Nanobody substitutions against a Leuconostoc Rgg-type regulator

The target is the HTH-type transcriptional regulator Rgg C-terminal domain-containing protein from Leuconostoc.

Target sequence: MYSKVGTDITDFRNDLNEKYTSTDMTTLKQRYLKIKESSTLTPKNKHHLLMIQATIYHVTFKMATEADQASLLNYFDKIMRWQLYDIYLLECTLNMLHTEKIKPYISDILTQYMAQENKSISHEIVATLMLKYLESSIVQKKDVITEWILSKLSHLKIRENSNFDLWLLFLTALYKQDTDKIDRAYVVTDYLNDPCLKKKFNRIQSAYTKNLIN

Starting nanobody, numbered sequentially rather than by an antibody scheme: EVQLVESGGRLVRTGGSLRLSCAASGFTSSLNAMGWFRQAPGKEREVVAAIMLFSGSTWHADFVKGRFTISRDNAKNTVYLQMNSLKPEDTAVYYCAAAYFVVDLNTEKDYDYWGQGTQVTVSS

The predicted pose of the binder on its target:
């Protein structure tokens, strides 16, 4: 059966985010193999493979090889004006990159957002990007980066929706080791009847307490 | 959790054949690849052959092409390494490994689970 290829970056990114909290990555592993075994590896397909890899790595908390990280950083180094494609590539791969190495790109995106010079950078994009960057920095135990992110979130007064607020509550509470707020976050996942999100929070907490990244 | 149990390593003469087996148990439905690695005395561990469990696609190191063949029996969660035309330089401890997810079949860091190893000795 011929599958539809060439889904635009927004649809591809949204599909990955829908699966982000899943504990079952079987379909993503199969999709990865299908793209990799195709006869043609275009630059777009190579980026899609990296985005899928990073999504799967949210389960295992693995880092990309230094060669793969360098490839992505070299791509980002050439960006003068952040387009939606580039922002989503960064958003969907940053968890497998060293958080210190990506700070300049995040800072540049924030600068373009604050200056209102780039219409491709919406409030929603900044909120999602900063939330994923926060998660990565906490799990990688990069306190200086974590404090920088929290400061930016506070000054920008970024608010999006109840899911954003729940993720921010959980991550901030985990970082500060505020057990009362951690418990409240788990209670909220129960009210939402979202066992995938609850399991995701538990995996993040376990990675943070057990030093599973490196 | 996944456990890997190797068998079949022994002493064989140059030019002989040997078949290694690796049985996987535990939570094996999440595995995406299995492979064979080897480590000779004083050398770094190196990938010998690997197989993608979903598709059956295989990879073999150049130093074993035409002589070694990886295969699988999905019904028993077992992979095999058929080793023919053995040479003294094939003497090593052979390890079975399995991965939750591989970027490439030949990348050692992608493999999460390891067996205890089985000794293969090829005498002249």
């Amino acid at each position: 059966m011929y599958s539809k290829v060439g889904t635009d970056i927004t649809d591809f990114r949204n599909d990955l985010n829908e699966k982000y909290t899943s504990t079952d990555m079987t379909t993503l592993k199969q999709r990865y193999l299908k793209i990799k075994e195709s006869s043609t590896l275009t630059p777009k397909n190579k980026h899609h493979l990296l985005m899928i890899q990073a999504t799967i790595y949210h389960v295992t908390f693995k880092m990309a090889t230094e060669a793969d990280q360098a490839s992505l950083l070299n791509y980002f180094d050439k960006i003068m004006r952040w387009q939606l494609y580039d922002i989503y590539l960064l958003e969907c791969t940053l968890n497998m990159l060293h958080t210190e190495k990506i700070k300049p790109y995040i800072s540049d995106i924030l600068t373009q957002y604050m200056a209102q010079e780039n219409k491709s950078i919406s409030h929603e994009i900044v909120a999602t990007l900063m939330l994923k960057y926060l998660e990565s920095s906490i799990v990688q135990k990069k306190d200086v980066i974590t404090e920088w992110i929290l400061s930016k979130l506070s000054h920008l007064k970024i608010r999006e929706n109840s899911n954003f607020d729940l993720w921010l509550l959980f991550l901030t509470a985990l970082y500060k080791q505020d057990t009362d707020k951690i418990d409240r976050a788990y209670v909220v996942t129960d009210y939402l009847n979202d066992p995938c999100l609850k399991k995701k929070f538990n995996r993040i907490q376990s990675a943070y307490t057990k030093n599973l990244i490196n | 959790e996944v456990q890997l149990v190797e068998s079949g390593g022994r002493l064989v003469r140059t030019g002989g054949s040997l078949r290694l087996s690796c049985a996987a148990s535990g939570f094996t439905s999440s595995l995406n690849a299995m492979g064979w690695f080897r480590q000779a005395p004083g050398k770094e561990r190196e990938v010998v052959a690997a197989i993608m469990l979903f598709s059956g696609s295989t990879w073999h190191a150049d130093f074993v092409k035409g002589r070694f063949t990886i295969s699988r029996d999905n019904a028993k969660n077992t992979v095999y390494l058929q080793m023919n035309s053995l040479k003294p330089e094939d003497t090593a401890v052979y390890y079975c490994a399995a991965a939750y997810f591989v970027v490439d079949l030949n990348t050692e860091k992608d493999y999460d689970y390891w067996g205890q190893g089985t000794q293969v000795t090829v005498s002249s």

All structures and outcomes here are computed, and none has been confirmed by experiment.

Round 1. The starting nanobody is the first reference, and its CDR3 receives F101V, V102F and D112Q. Phe101 sits against the target's Lys29, Tyr32, Gln53, Ile56 and Tyr57, Val102 grazes Tyr32, and Asp112 forms a salt bridge with target Lys62. Predicted binding is far weaker. The variant cannot be placed reliably, plausibly because it gives up both broad aromatic packing and a charge pair.

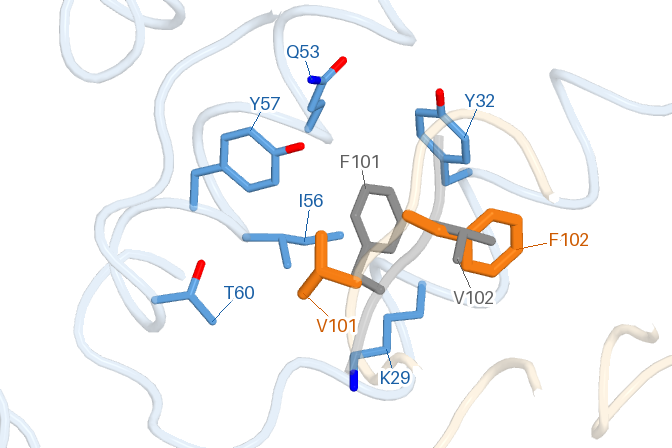
F101V and V102F are overlaid on the reference pose, with old side chains gray, new ones orange, and target residues, including Tyr32, Ile56 and Tyr57, blue. In every panel, a dashed line is a polar contact in that particular model; some don't hold up in repeat predictions, and the text doesn't count them.

Round 2. Y100R and V103A also fall in CDR3. Tyr100 has a backbone hydrogen bond to target Lys29 and rests on that residue, Ile56, Val59 and Thr60. Val103 has a backbone hydrogen bond to target Lys36 and touches Gln53. The result is a large predicted loss. No dependable pose emerges, but arginine may be unwelcome beside the positive Lys29.

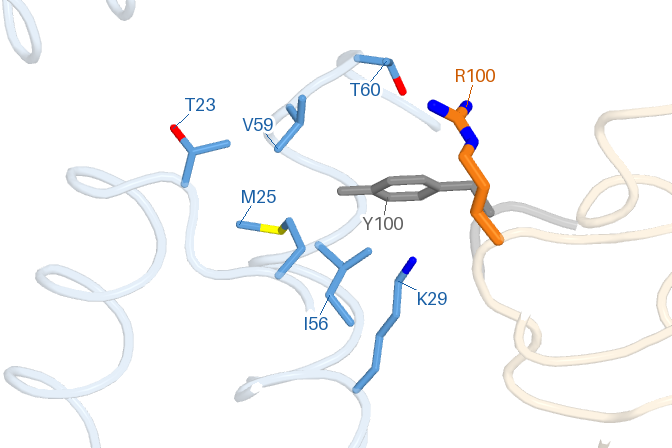
Y100R is shown with target Lys29, Ile56, Val59 and Thr60.

Round 3. Y100F removes the hydroxyl from that same tyrosine, while D104Q neutralizes the CDR3 aspartate paired with target Lys36. This variant is predicted to bind worse, and its placement is uncertain. Phenylalanine preserves the ring, so the missing salt bridge is a reasonable suspect, though the two effects cannot be separated.

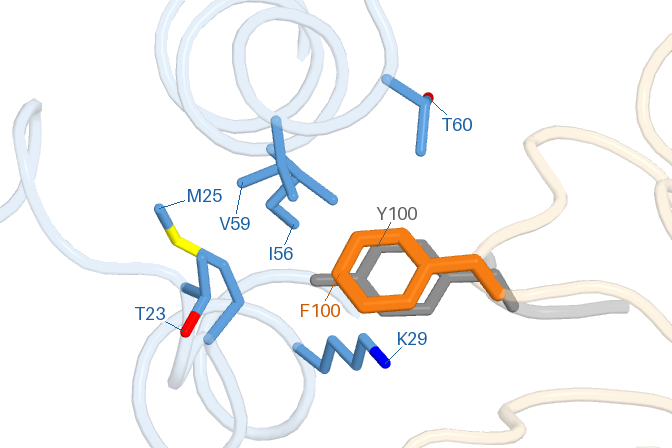
Y100F appears beside target Lys29, Ile56, Val59 and Thr60.

Round 4. N32E in CDR1 comes with S55M and S57R in CDR2. The old residues only brush the target: Asn32 at Lys29, Ser55 at Leu33 and Glu37, and Ser57 at Glu37. Predicted affinity is much lower. There is no trustworthy pose to explain why, although three longer side chains together might crowd this edge of the interface.

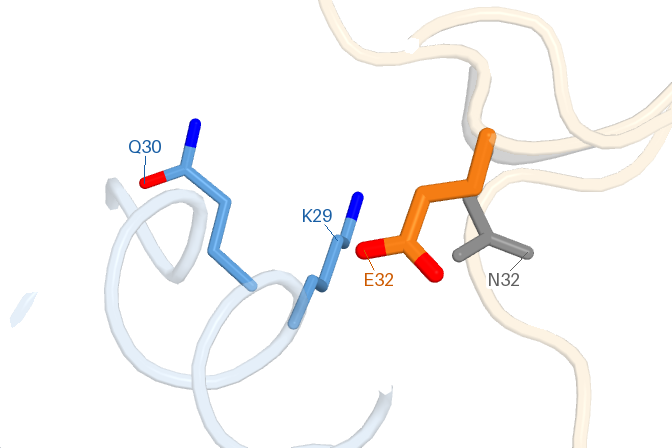
N32E is laid onto the reference pose near target Lys29 and Gln30.

Round 5. The substitutions are M52G, Y100N and K109R. Met52 in CDR2 leans on target Leu33, and Tyr100 covers the patch around target Lys29. Lys109 in CDR3 hydrogen bonds to the backbone of target Met63 and touches Thr65. The combination yields a predicted gain and becomes the reference. Gly52 has no lasting contact, and Asn100 keeps only the backbone bond to Lys29. Arg109 retains the lysine's contacts and adds a backbone hydrogen bond to target Lys62, while binder Asp110 settles against target Tyr57. A better fit there may outweigh the lost packing.

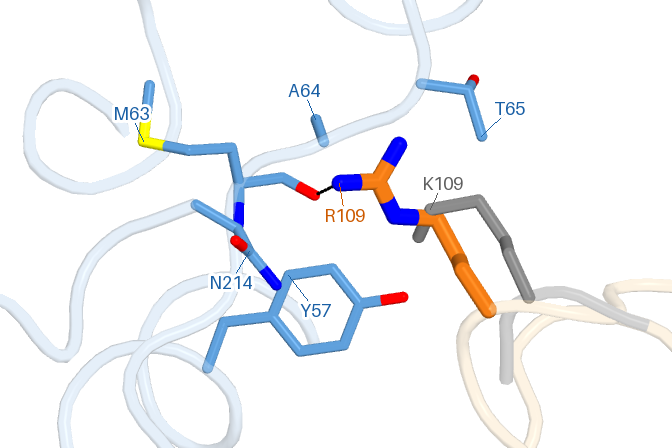
K109R is drawn with target Tyr57, Met63, Ala64 and Thr65.

Round 6. V103S, D104G and D112K replace a valine whose backbone bonds to target Tyr32 and Lys36, and the aspartates paired with target Lys36 and Lys62. Together they are predicted to diminish binding sharply, and the complex has no reliable arrangement. Charge is the likely problem, since both salt bridges become impossible and Lys112 could repel Lys62.

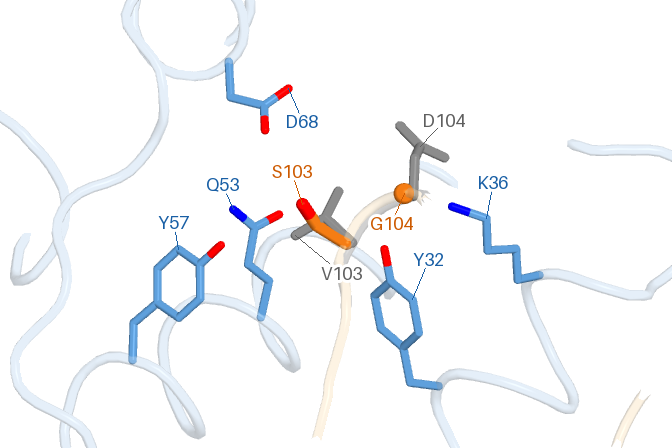
V103S and D104G are superimposed on the reference pose by target Tyr32, Lys36 and Gln53.

Round 7. Next come N100D, F101Y and D110Q. Asn100 bonds through its backbone to target Lys29, and Phe101 lies among Lys29, Tyr32, Ile56 and Tyr57. Asp110 touches and hydrogen bonds to target Tyr57, with a backbone bond to Lys62. A large predicted loss follows, and the new contacts cannot be read with confidence. A tyrosine hydroxyl may be hard to accommodate in the phenylalanine's site, but either charge change could also contribute.

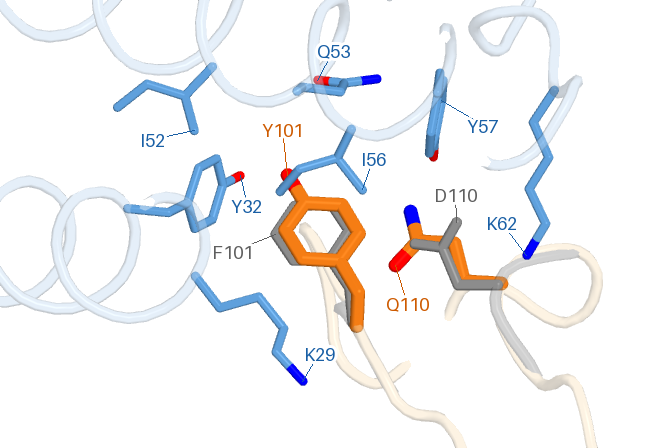
F101Y and D110Q are overlaid on the reference pose among target Tyr32, Ile56, Tyr57 and Lys62.

Round 8. G52Q, N100Y and V103S alter a glycine with no regular partner, the asparagine bonded to target Lys29, and the valine lying against target Gln53. Predicted binding is stronger, so all three carry forward. Gln52 reaches target Leu33, and Tyr100 keeps the backbone bond while covering target Met25, Lys29 and Thr60. Binder Ser55 and Ser57 gain hydrogen bonds to target Glu37, and these added contacts may explain the gain. Ser103 preserves the valine's contacts, suggesting that the aspartate substitutions were the trouble in round 6.

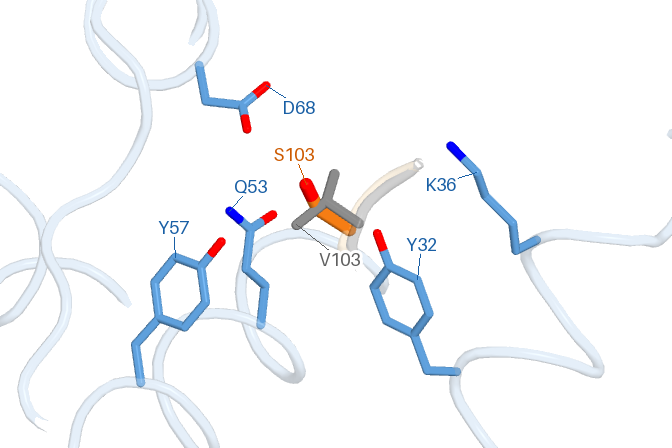
V103S is shown with target Tyr32, Lys36 and Gln53.

Round 9. This round combines N32D, D104Q and R109V. In the reference, Asn32 has no consistent contact, Asp104 pairs with target Lys36, and Arg109 rests on target Thr65. The variant is predicted to bind far worse. Its pose shifts: Asp32 now pairs with Lys36 and touches Leu33, Gln104 skims target Asp68, and Val109 meets target Lys62. Binder Phe54 and Val102 gain contacts, while Ser30, Gln52 and Ser55 lose theirs. The relocated salt bridge apparently cannot make up for the rearrangement.

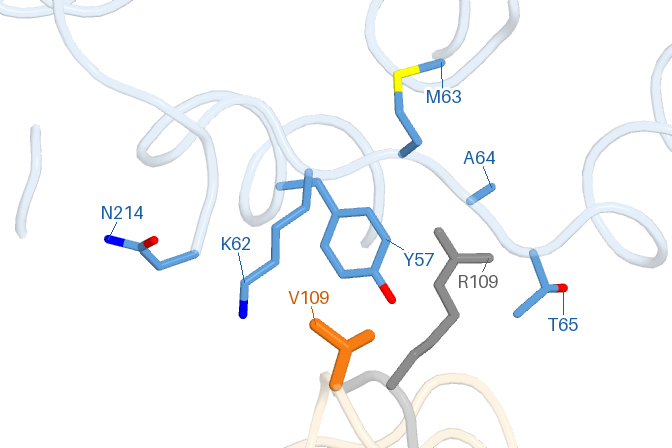
R109V appears with target Lys62, Met63, Ala64 and Thr65.

Round 10. S57K replaces a serine hydrogen bonded to target Glu37, and Y100T removes the ring lying on target Met25, Lys29 and Thr60. Predicted affinity is higher, making this the reference. Lys57 lies against Glu37 and Thr100 hydrogen bonds to Lys29, although binder Ser30 loses its backbone bond to that lysine. As in round 5, a small polar residue seems sufficient at position 100.

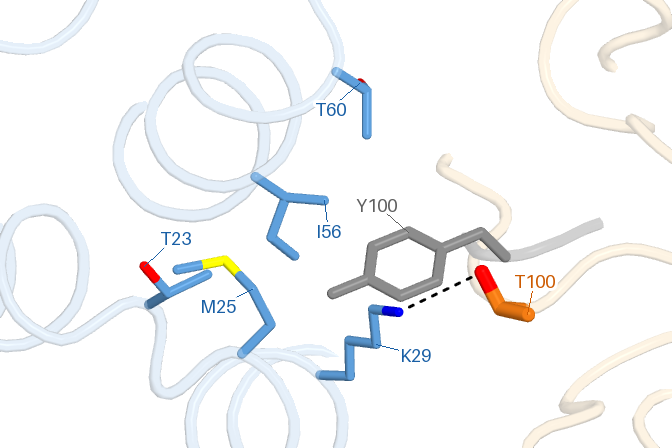
Y100T is drawn beside target Met25, Lys29 and Thr60.

Round 11. S103Q and T107Q put two glutamines into CDR3. Ser103 touches target Gln53 and has backbone bonds to Tyr32 and Lys36, while Thr107 just reaches target Thr65. Predicted binding is much weaker. Gln103 gains hydrogen bonds to target Gln53, Tyr57 and Asp68 but loses the one to Tyr32, and Gln107 stays marginal. CDR2 lets go of target Glu37, and Thr100 now bonds to Lys29 through its backbone instead. The longer residue at 103 may win local bonds at the expense of the overall fit.

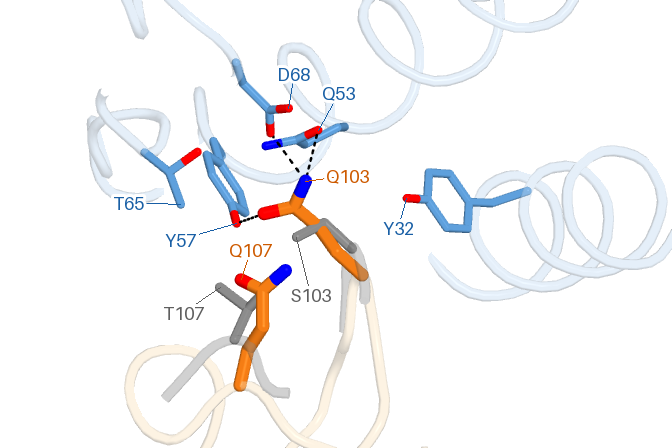
S103Q and T107Q are shown with target Gln53, Tyr57, Thr65 and Asp68.

Round 12. V102F, R109V and D110V make CDR3 more hydrophobic. Val102 grazes target Tyr32, Arg109 hydrogen bonds along the target loop from Lys62 to Ala64, and Asp110 engages target Tyr57 and Lys62. The predicted loss is large, with no convincing placement of the nanobody. Valine side chains cannot hydrogen bond, which probably undermines this polar network.

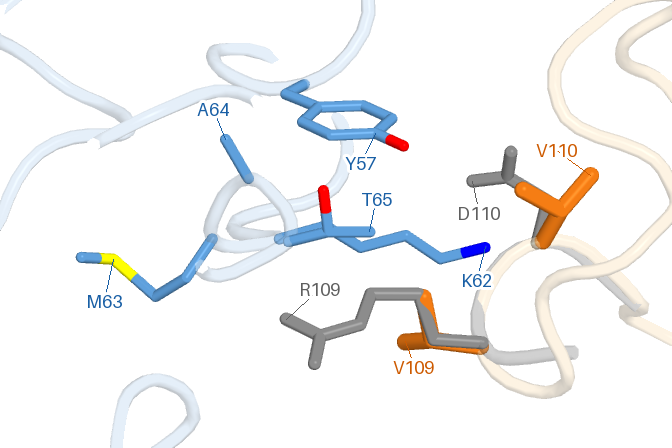
R109V and D110V are laid onto the reference pose near target Tyr57, Lys62 and Met63.

Round 13. N32I, F54Y and R109K touch all three CDRs. Asn32 brushes target Lys29, Phe54 rests on target Leu33, and Arg109 follows the target loop through Thr65. The variant is predicted to bind worse. Ile32 picks up Leu33, but Tyr54 has no stable partner and CDR2 loses Glu37. Lys109 keeps the bonds to Lys62 and Met63 while missing Ala64 and Thr65. Either loosened region could be responsible.

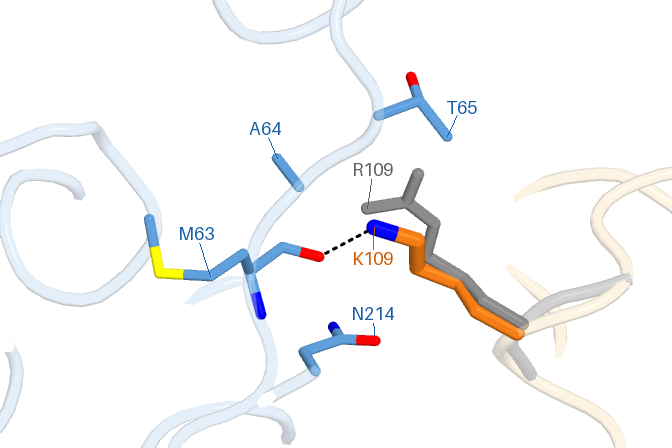
R109K appears beside target Met63, Ala64 and Thr65.

Round 14. K57S and R109Q remove two positive charges, one beside target Glu37 and one along the Lys62 loop. Predicted affinity is essentially unchanged, and the reference stays. Ser57 hydrogen bonds to Glu37, while Gln109 bonds to target Tyr57, Lys62 and Met63 and still touches Thr65. Polar contact may matter more than charge at these positions, though opposing effects could be cancelling.

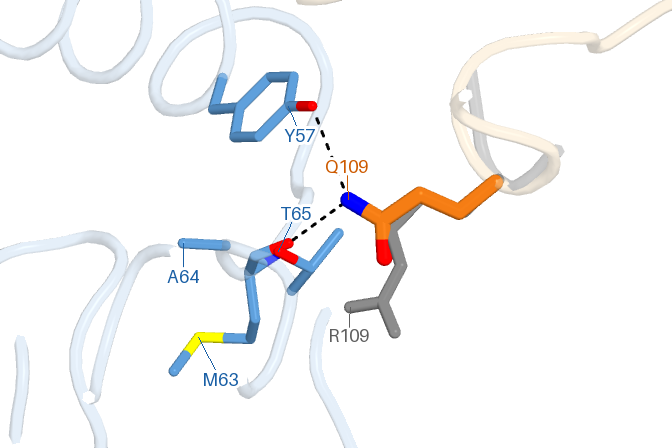
R109Q is drawn with target Tyr57, Met63, Ala64 and Thr65.

Round 15. Q52Y, F101L and R109H replace the glutamine on target Leu33, the phenylalanine nestled by target Tyr32, Ile56 and Tyr57, and the arginine along the target loop. The set is predicted to diminish binding greatly and leaves the pose unresolved. Leucine may fill the aromatic site poorly, and histidine may lack the reach of arginine or glutamine.

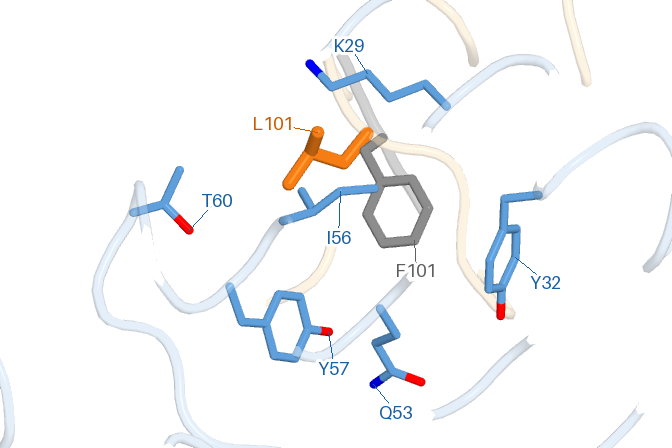
F101L is superimposed on the reference pose among target Lys29, Tyr32, Gln53, Ile56 and Tyr57.

The best design overall comes from round 10 and differs from the start by M52Q, S57K, Y100T, V103S and K109R. Its interface is confidently modelled, and its predicted binding is far stronger than the starting nanobody's.

Final sequence: EVQLVESGGRLVRTGGSLRLSCAASGFTSSLNAMGWFRQAPGKEREVVAAIQLFSGKTWHADFVKGRFTISRDNAKNTVYLQMNSLKPEDTAVYYCAAATFVSDLNTERDYDYWGQGTQVTVSS

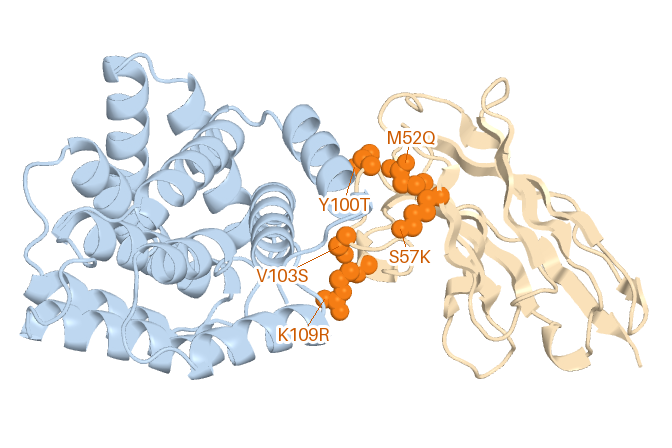
The whole final complex has the target in pale blue and the nanobody in pale orange, with side chains that differ from the start as orange spheres.

The predictions favor a CDR3 with an aromatic anchor and acidic partners for nearby polar residues. Phe101 sits among target Lys29, Tyr32, Gln53, Ile56 and Tyr57. Asp104 and Asp112 pair with target Lys36 and Lys62, and Asp110 hydrogen bonds to target Tyr57. Every variant altering one of these four binder residues shows a predicted loss, though always alongside other substitutions.

Around that core, the predictions favor a compact residue such as serine at 103 and a long hydrogen bond donor, arginine or glutamine, at 109 facing the target's Lys62 to Thr65 loop. Position 100 can hold its bond to target Lys29 without a ring. In CDR2, Gln52 and Phe54 cover target Leu33, while Ser55 and either lysine or serine at 57 meet target Glu37. The changes to avoid, judging from these combinations, are replacing Phe101, removing the CDR3 interface acids, lengthening residue 103 and putting valine at 109.